Biochemist: The target is a bacterial cupin type-2 domain-containing protein: MYFYTLSELEARQLFPGITARIASGQRVMVSVVDMQEGVSMEAHTHPHEQAGYVVSGEFEFEVGGVRRWLRPGDVYVIPSGVPHRVVQVRGQARAIDIFSPPREDYLPRRS

The starting minibinder is: SISRNQARNIVNRMEDQEGPLSRELAQAIYRAARRAAERARREGKSATSVTYDTIIREALRRAERSGSLSEEDLEALRRQKEWYRNAPYL

In silico complex, binder last:
């Protein structure tokens, strides 16, 4: 399948206060992420390279120990293994995250 | 407040995974979030330094000491503690 309508993708709660709607190819995954105020997480790493684009709202993002408030239109790139976390969210925020290779841990379990 | 929002996010996720929580369990999570935020403030730390894992550990510690929760509710907290060890992150 090539085209996805966001409202038809199942929202999955990946973490408290964070839901994602996911469309994945073999080499690239798109994750539309909705973040709620009160998100609380430790920094995390993964081997997947991650890029992102802020669609709406504002959140403070820590990447490699550097904190920045992100706003609509901002972009970020997180190389493989670089620690990152959402520090806080102002109201609600939405971002599009892109992973390569796809995050298998974001896919539904079938068995 | 930040601590109420943190607790709400935990409760909402737990209910998504396990069905409606007892009133006592939900209240324990809200109290634990408030206490963790108060402790962070006394230590001169930001409320954003409090993680969900800290909140769950606080709720579990208090419940185990007081006997205030049913065994089913205690097991739900223990599952959450274990889940955060392997939780997917962004």

Every structure and every effect on binding here is computed, not measured.

The first trial is Asn5Tyr/Thr51Phe. Binder Asn5 grazes target Glu37 and Gly38, and binder Thr51 rests against target Glu42. Does the variant gain or lose affinity?

Structural biologist: It loses a great deal of predicted affinity, with no reliable binding pose. Either aromatic ring may be too bulky.

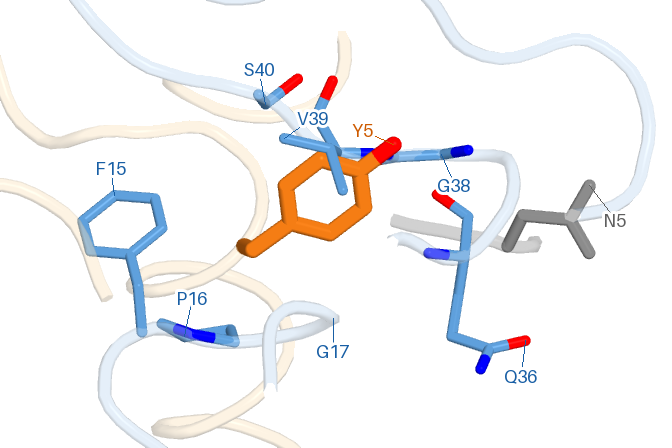
Asn5Tyr overlaid on the starting pose, old side chain gray and new orange, with target residues including Gln36 and Gly38 in blue. The close-ups each come from a single predicted structure, whose polar contacts are dashed; some don't hold up in repeat predictions, and the text doesn't count them.

Biochemist: The start remains the parent sequence, our best so far. Binder Val50 and Leu90 make backbone hydrogen bonds to target Ser40 and His84 respectively, and the leucine touches target Ile18 and Val33. Is Val50Ile/Leu90Ile stronger or weaker?

Structural biologist: Weaker, by prediction. Both substitutions are conservative, and there is no trustworthy pose to explain the loss.

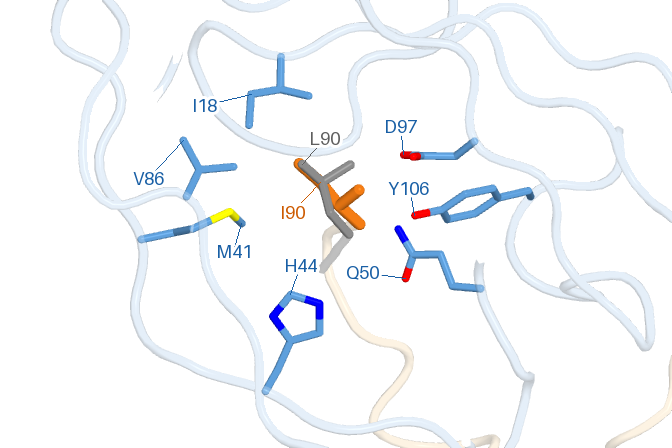
Leu90Ile near target Ile18, Met41 and His44.

Biochemist: Binder Tyr52, in helix 3, contacts target Phe15, Pro16, Val39 and Ser40 and hydrogen-bonds to the target backbone. Is Tyr52Lys likely to hurt?

Structural biologist: Yes, it is predicted to hurt badly, leaving no dependable pose. A flexible, charged chain probably cannot replace a ring on this largely nonpolar patch.

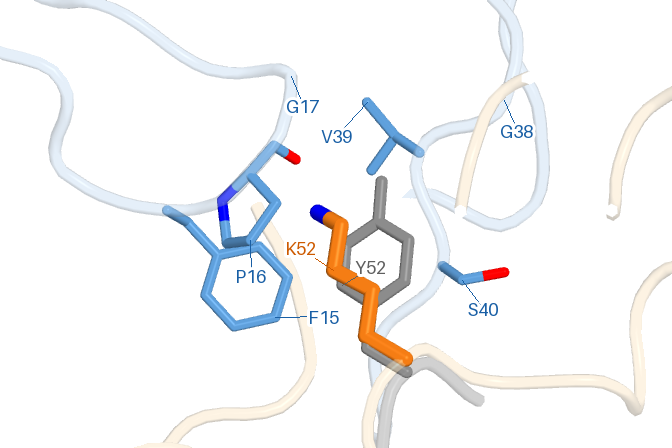
Tyr52Lys overlaid on the parent pose, near target Phe15, Pro16 and Ser40.

Biochemist: In helix 1, binder Asn9 touches target Pro16 and Gly17 and hydrogen-bonds to the Glu37 and Gly38 backbone. Binder Arg13 meets target Gln13 and Pro16. Does Asn9Glu/Arg13Thr gain or lose affinity?

Structural biologist: It loses heavily in the model and cannot be placed reliably. Glutamate lacks asparagine's hydrogen-bond donor and threonine lacks arginine's reach; either could matter.

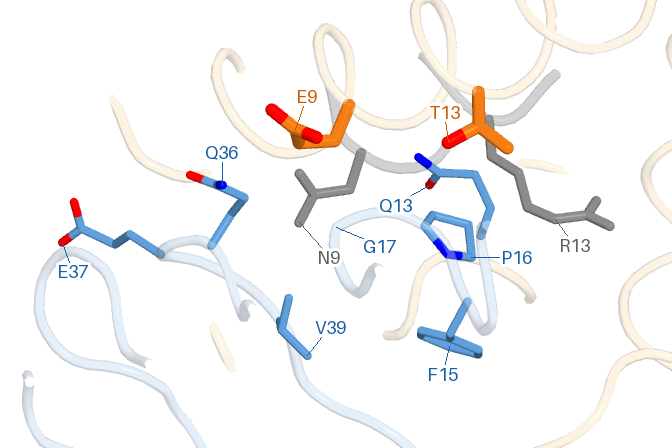
Asn9Glu/Arg13Thr near target Gln13, Pro16 and Glu37.

Biochemist: Back to binder Asn5, at the edge of target Glu37 and Gly38. Is Asn5Leu stronger or weaker?

Structural biologist: Much weaker, as computed, with no convincing pose. Together with the tyrosine variant, this suggests that larger, greasier side chains suit this polar edge poorly.

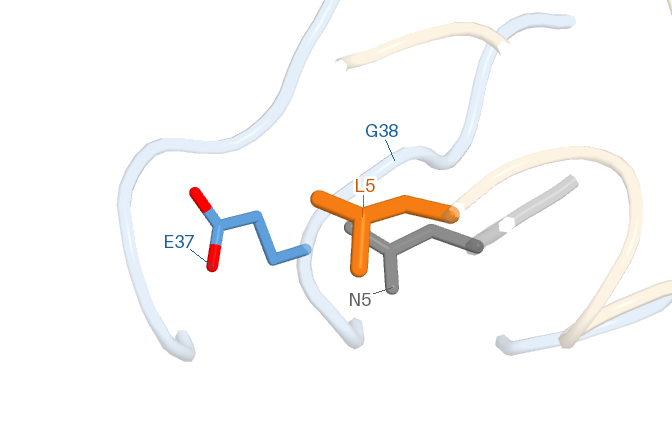
Asn5Leu near target Glu37 and Gly38.

Biochemist: Would Leu90Pro hurt, replacing the binder's terminal leucine against target Ile18 and Val33?

Structural biologist: No, it is predicted to help greatly, and this becomes the parent sequence. Proline keeps target Ile18 and His84, trades Val33 for Met41, and adds a backbone hydrogen bond to His44. Binder Pro88 now engages target Tyr106, and binder Thr51 reaches target Met41. The compact, rigid ring probably helps seat the tail.

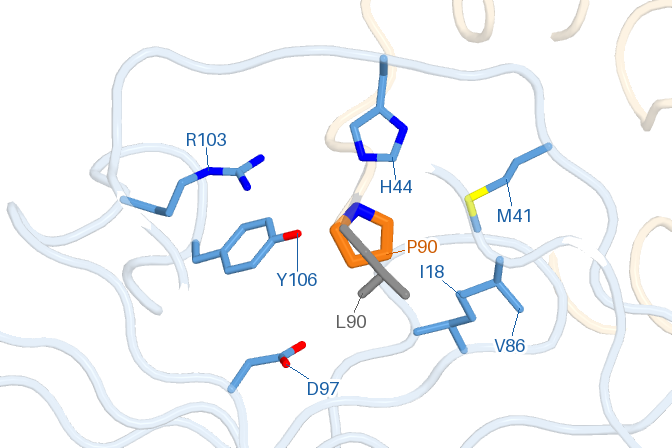
Leu90Pro near target Ile18, Met41 and His44.

Biochemist: Binder Asn12 only brushes target Gln13, while binder Pro90 lies against target Ile18 and Met41. Does Asn12Ser/Pro90Val gain or lose affinity?

Structural biologist: Predicted affinity falls sharply, and the pose is uncertain. Losing the proline is a plausible cause, though this pair doesn't isolate it.

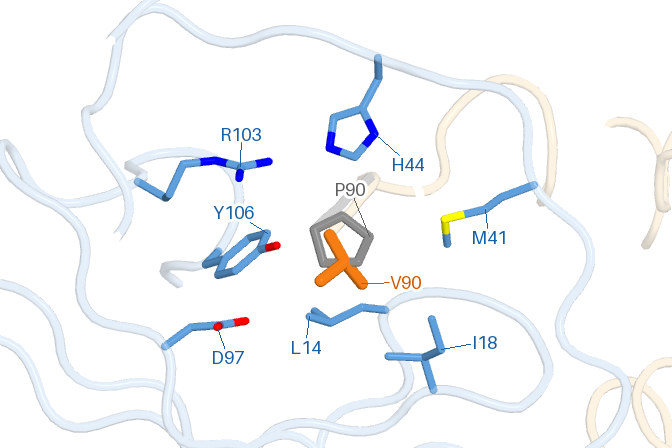
Pro90Val near target Ile18, Met41 and His44.

Biochemist: Binder Asn9 hydrogen-bonds to the target backbone at Glu37 and Gly38, and binder Pro88 holds target Tyr106. Is Asn9Thr/Pro88His stronger or weaker?

Structural biologist: Far weaker in the prediction, without a credible pose. Threonine may be too short for those bonds, or histidine may loosen the tail.

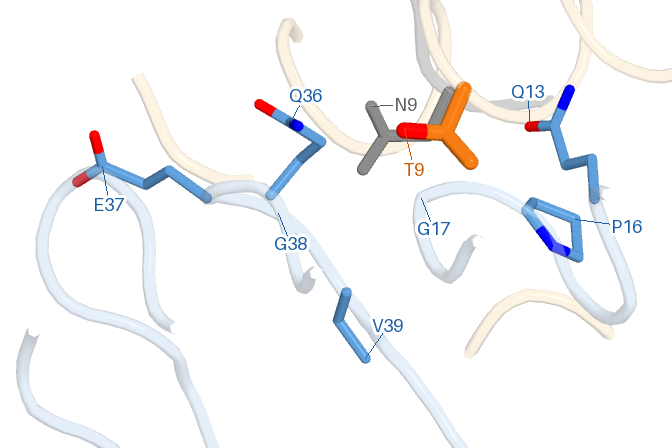
Asn9Thr overlaid on the parent pose, near target Pro16, Glu37 and Gly38.

Biochemist: Is Asn12Asp/Tyr52Ser likely to hurt? The asparagine skims target Gln13, and the tyrosine covers target Phe15, Pro16, Val39 and Ser40.

Structural biologist: Yes, the expected damage is severe, and no clear pose emerges. Losing the ring is the likelier cause, given Tyr52Lys.

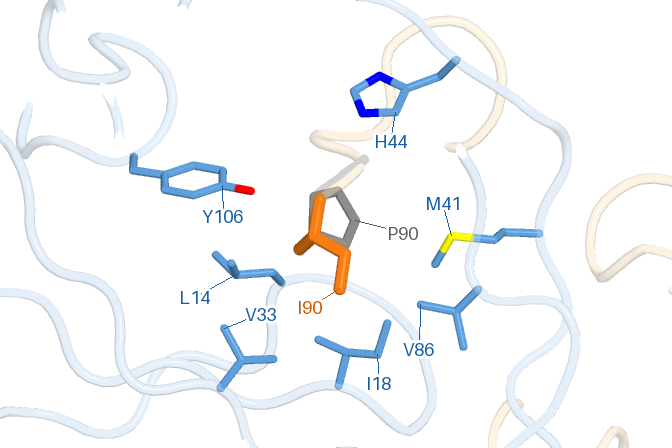
Pro90Ile near target Ile18, His44 and Val86.

Biochemist: Taking binder Pro90 alone, against target Ile18 and Met41, does Pro90Ile gain or lose affinity?

Structural biologist: It loses a lot of predicted affinity. Isoleucine touches target Ile18 and Val86 and keeps the backbone bonds to His44 and His84, but leaves Met41. Binder Pro88 also loses its hydrogen bond to target Tyr106. Proline's shape seems to matter more than hydrophobic bulk.

Biochemist: Binder Trp83, in helix 4, lies on the target's Phe15 and Pro16 patch, and binder Pro90 on target Ile18 and Met41. Is Trp83Tyr/Pro90Val stronger or weaker?

Structural biologist: Much weaker, as modelled, with no reliable placement. Every replacement of Pro90 so far fares badly, so the tyrosine's own effect is unclear.

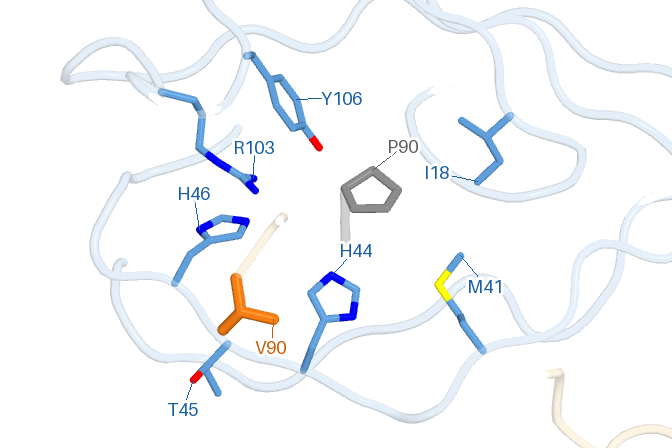
Pro90Val overlaid on the parent pose, near target Ile18, Met41 and His44.



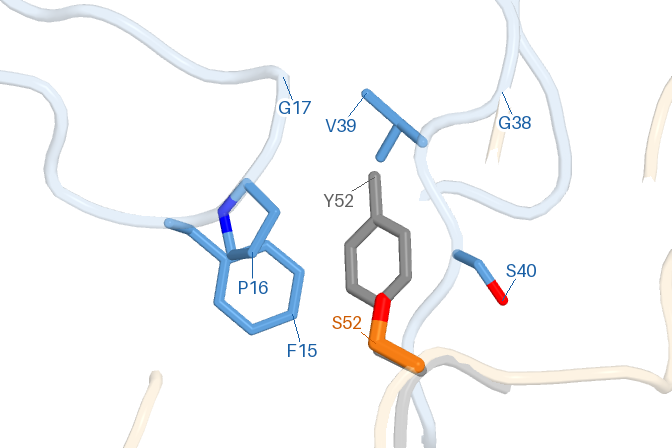
Tyr52Ser overlaid on the parent pose, near target Phe15, Pro16 and Ser40.

Biochemist: Binder Pro88 contacts target Tyr106, and binder Tyr89 nestles against target Phe15, Met41 and His44. Would Pro88Ile/Tyr89Ser hurt?

Structural biologist: Yes, greatly, according to the prediction, and the pose is unresolved. The tail gives up both rigidity and an aromatic surface, and either could be responsible.

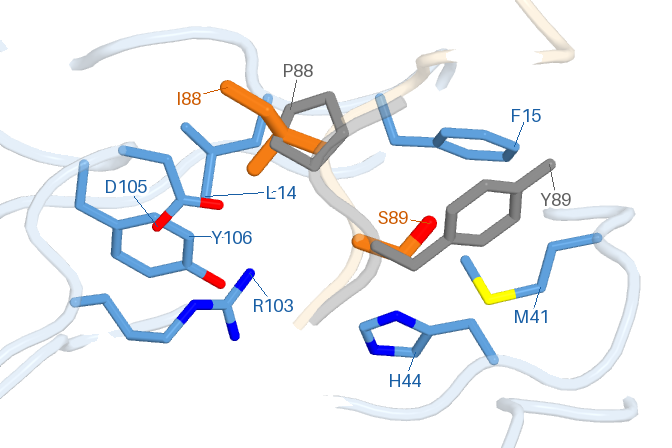
Pro88Ile/Tyr89Ser near target Phe15, Met41 and Tyr106.

Biochemist: Binder Asp53, in helix 3, sits near target Glu42, which is also negative. Does Asp53Lys gain or lose affinity?

Structural biologist: It gains predicted affinity and becomes the parent sequence. Lysine lies against target Glu42, which also gains a hydrogen bond from binder Tyr89. Replacing repulsion with attraction is the likely reason.

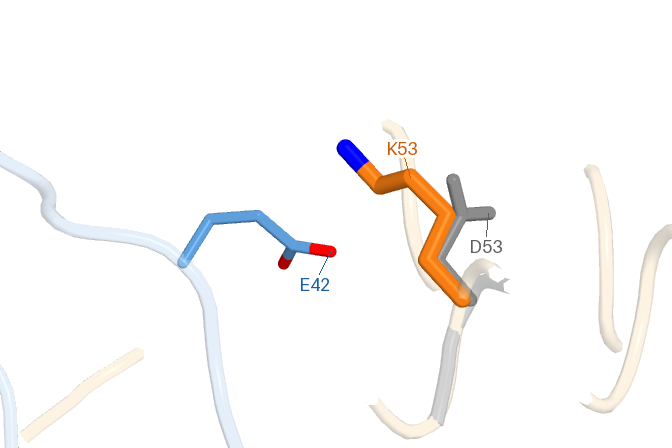
Asp53Lys near target Glu42.

Biochemist: Binder Tyr89 now has that bond as well as its contacts with target Phe15, Met41 and His44. Is Tyr89Glu stronger or weaker?

Structural biologist: Far weaker, by prediction. Glutamate still touches target Phe15 and His44 but loses Met41 and the Glu42 bond. It probably covers less nonpolar surface while bringing negative charge back near Glu42.

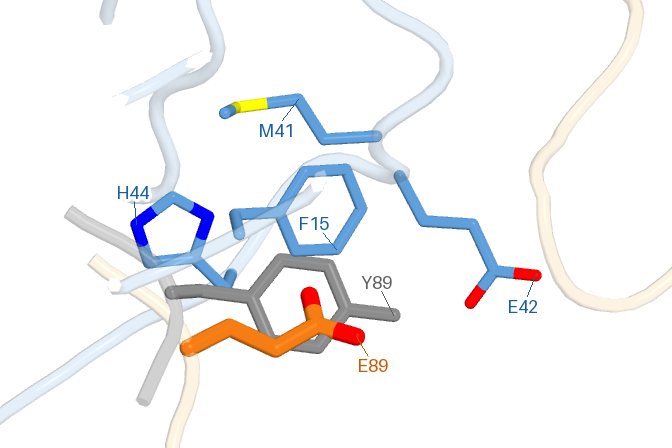
Tyr89Glu near target Phe15, Met41, Glu42 and His44.

Biochemist: Binder Arg13 touches target Gln13, Phe15 and Pro16. Binder Tyr52 shares the latter two and hydrogen-bonds to the target backbone at Pro16 and Gly38. Is Arg13Phe/Tyr52Phe likely to hurt?

Structural biologist: No, it is predicted to help, and both enter the parent sequence. Binder Phe13 keeps arginine's partners. Binder Phe52 gives up those hydrogen bonds but stays on target Phe15 and Pro16, with a backbone bond to Ser40. Nonpolar rings seem to suit this patch, though neither substitution can be credited alone.

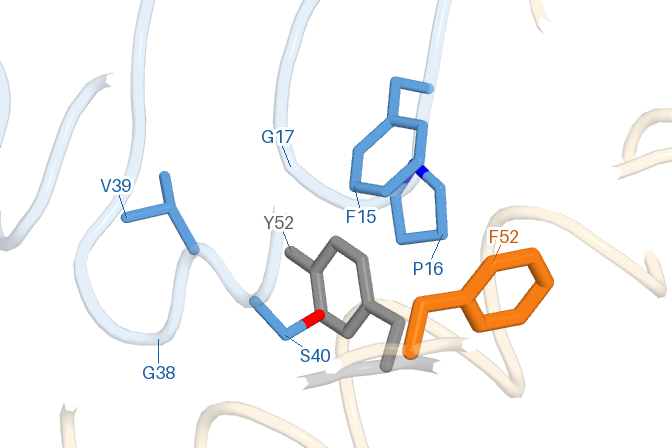
Tyr52Phe near target Phe15, Pro16 and Ser40.

Biochemist: Binder Val50, in a loop, now scarcely reaches target Ser40. Does Val50Phe gain or lose affinity?

Structural biologist: It loses affinity in the model. Its backbone bonds to target Ser40, but the ring finds no target partner. Other contacts come and go without clearly explaining the loss.

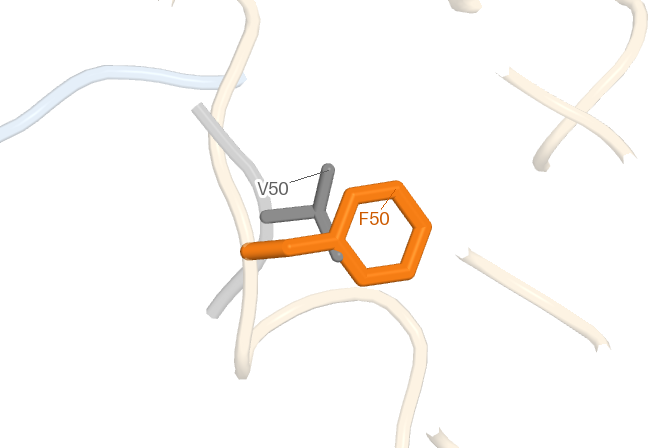
Val50Phe, with no target residue close enough to draw.

Biochemist: Binder Gln6, in helix 1, rests on target Gly38 and Ser40. Is Gln6His stronger or weaker?

Structural biologist: Much weaker, as computed, with no dependable pose. A stiff ring may fit this target loop less well than flexible glutamine.

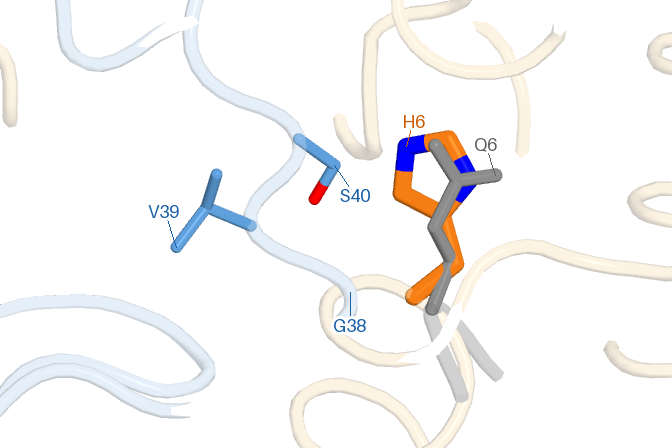
Gln6His overlaid on the parent pose, near target Gly38, Val39 and Ser40.

Biochemist: Which design ranks highest overall?

Structural biologist: Arg13Phe/Tyr52Phe/Asp53Lys/Leu90Pro, predicted to bind far better than the start, with a confidently modelled interface: SISRNQARNIVNFMEDQEGPLSRELAQAIYRAARRAAERARREGKSATSVTFKTIIREALRRAERSGSLSEEDLEALRRQKEWYRNAPYP

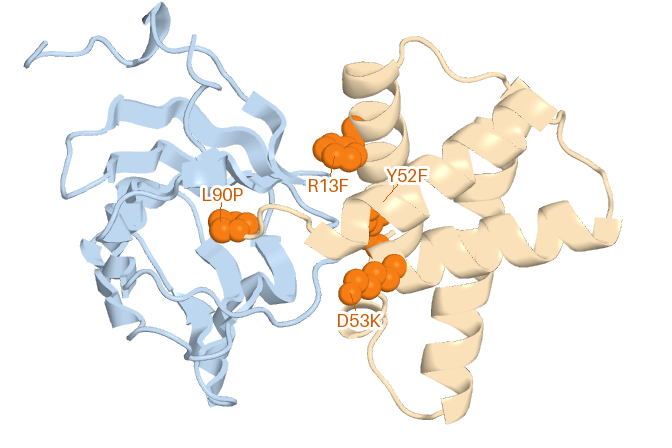
The final complex, target pale blue and binder pale orange, with side chains that differ from the start as orange spheres.

Biochemist: What does this target want from a binder?

Structural biologist: The predictions favor aromatic cover around target Phe15 and Pro16, supplied by binder Phe13, Phe52, Trp83 and Tyr89. They favor proline at binder position 90, against target Met41 with backbone bonds to His44 and His84, while binder Pro88 meets target Tyr106. Binder position 53 does better with a positive charge: in the final model, its lysine forms a salt bridge with target Glu42. Along the target's Glu37 to Ser40 loop, they favor keeping the amides of binder Asn5, Gln6 and Asn9, although Asn9 is only ever changed in pairs.

They disfavor acidic side chains near target Glu42, losing the rings at binder positions 52, 89 or 90, and extra bulk at binder positions 5 and 50.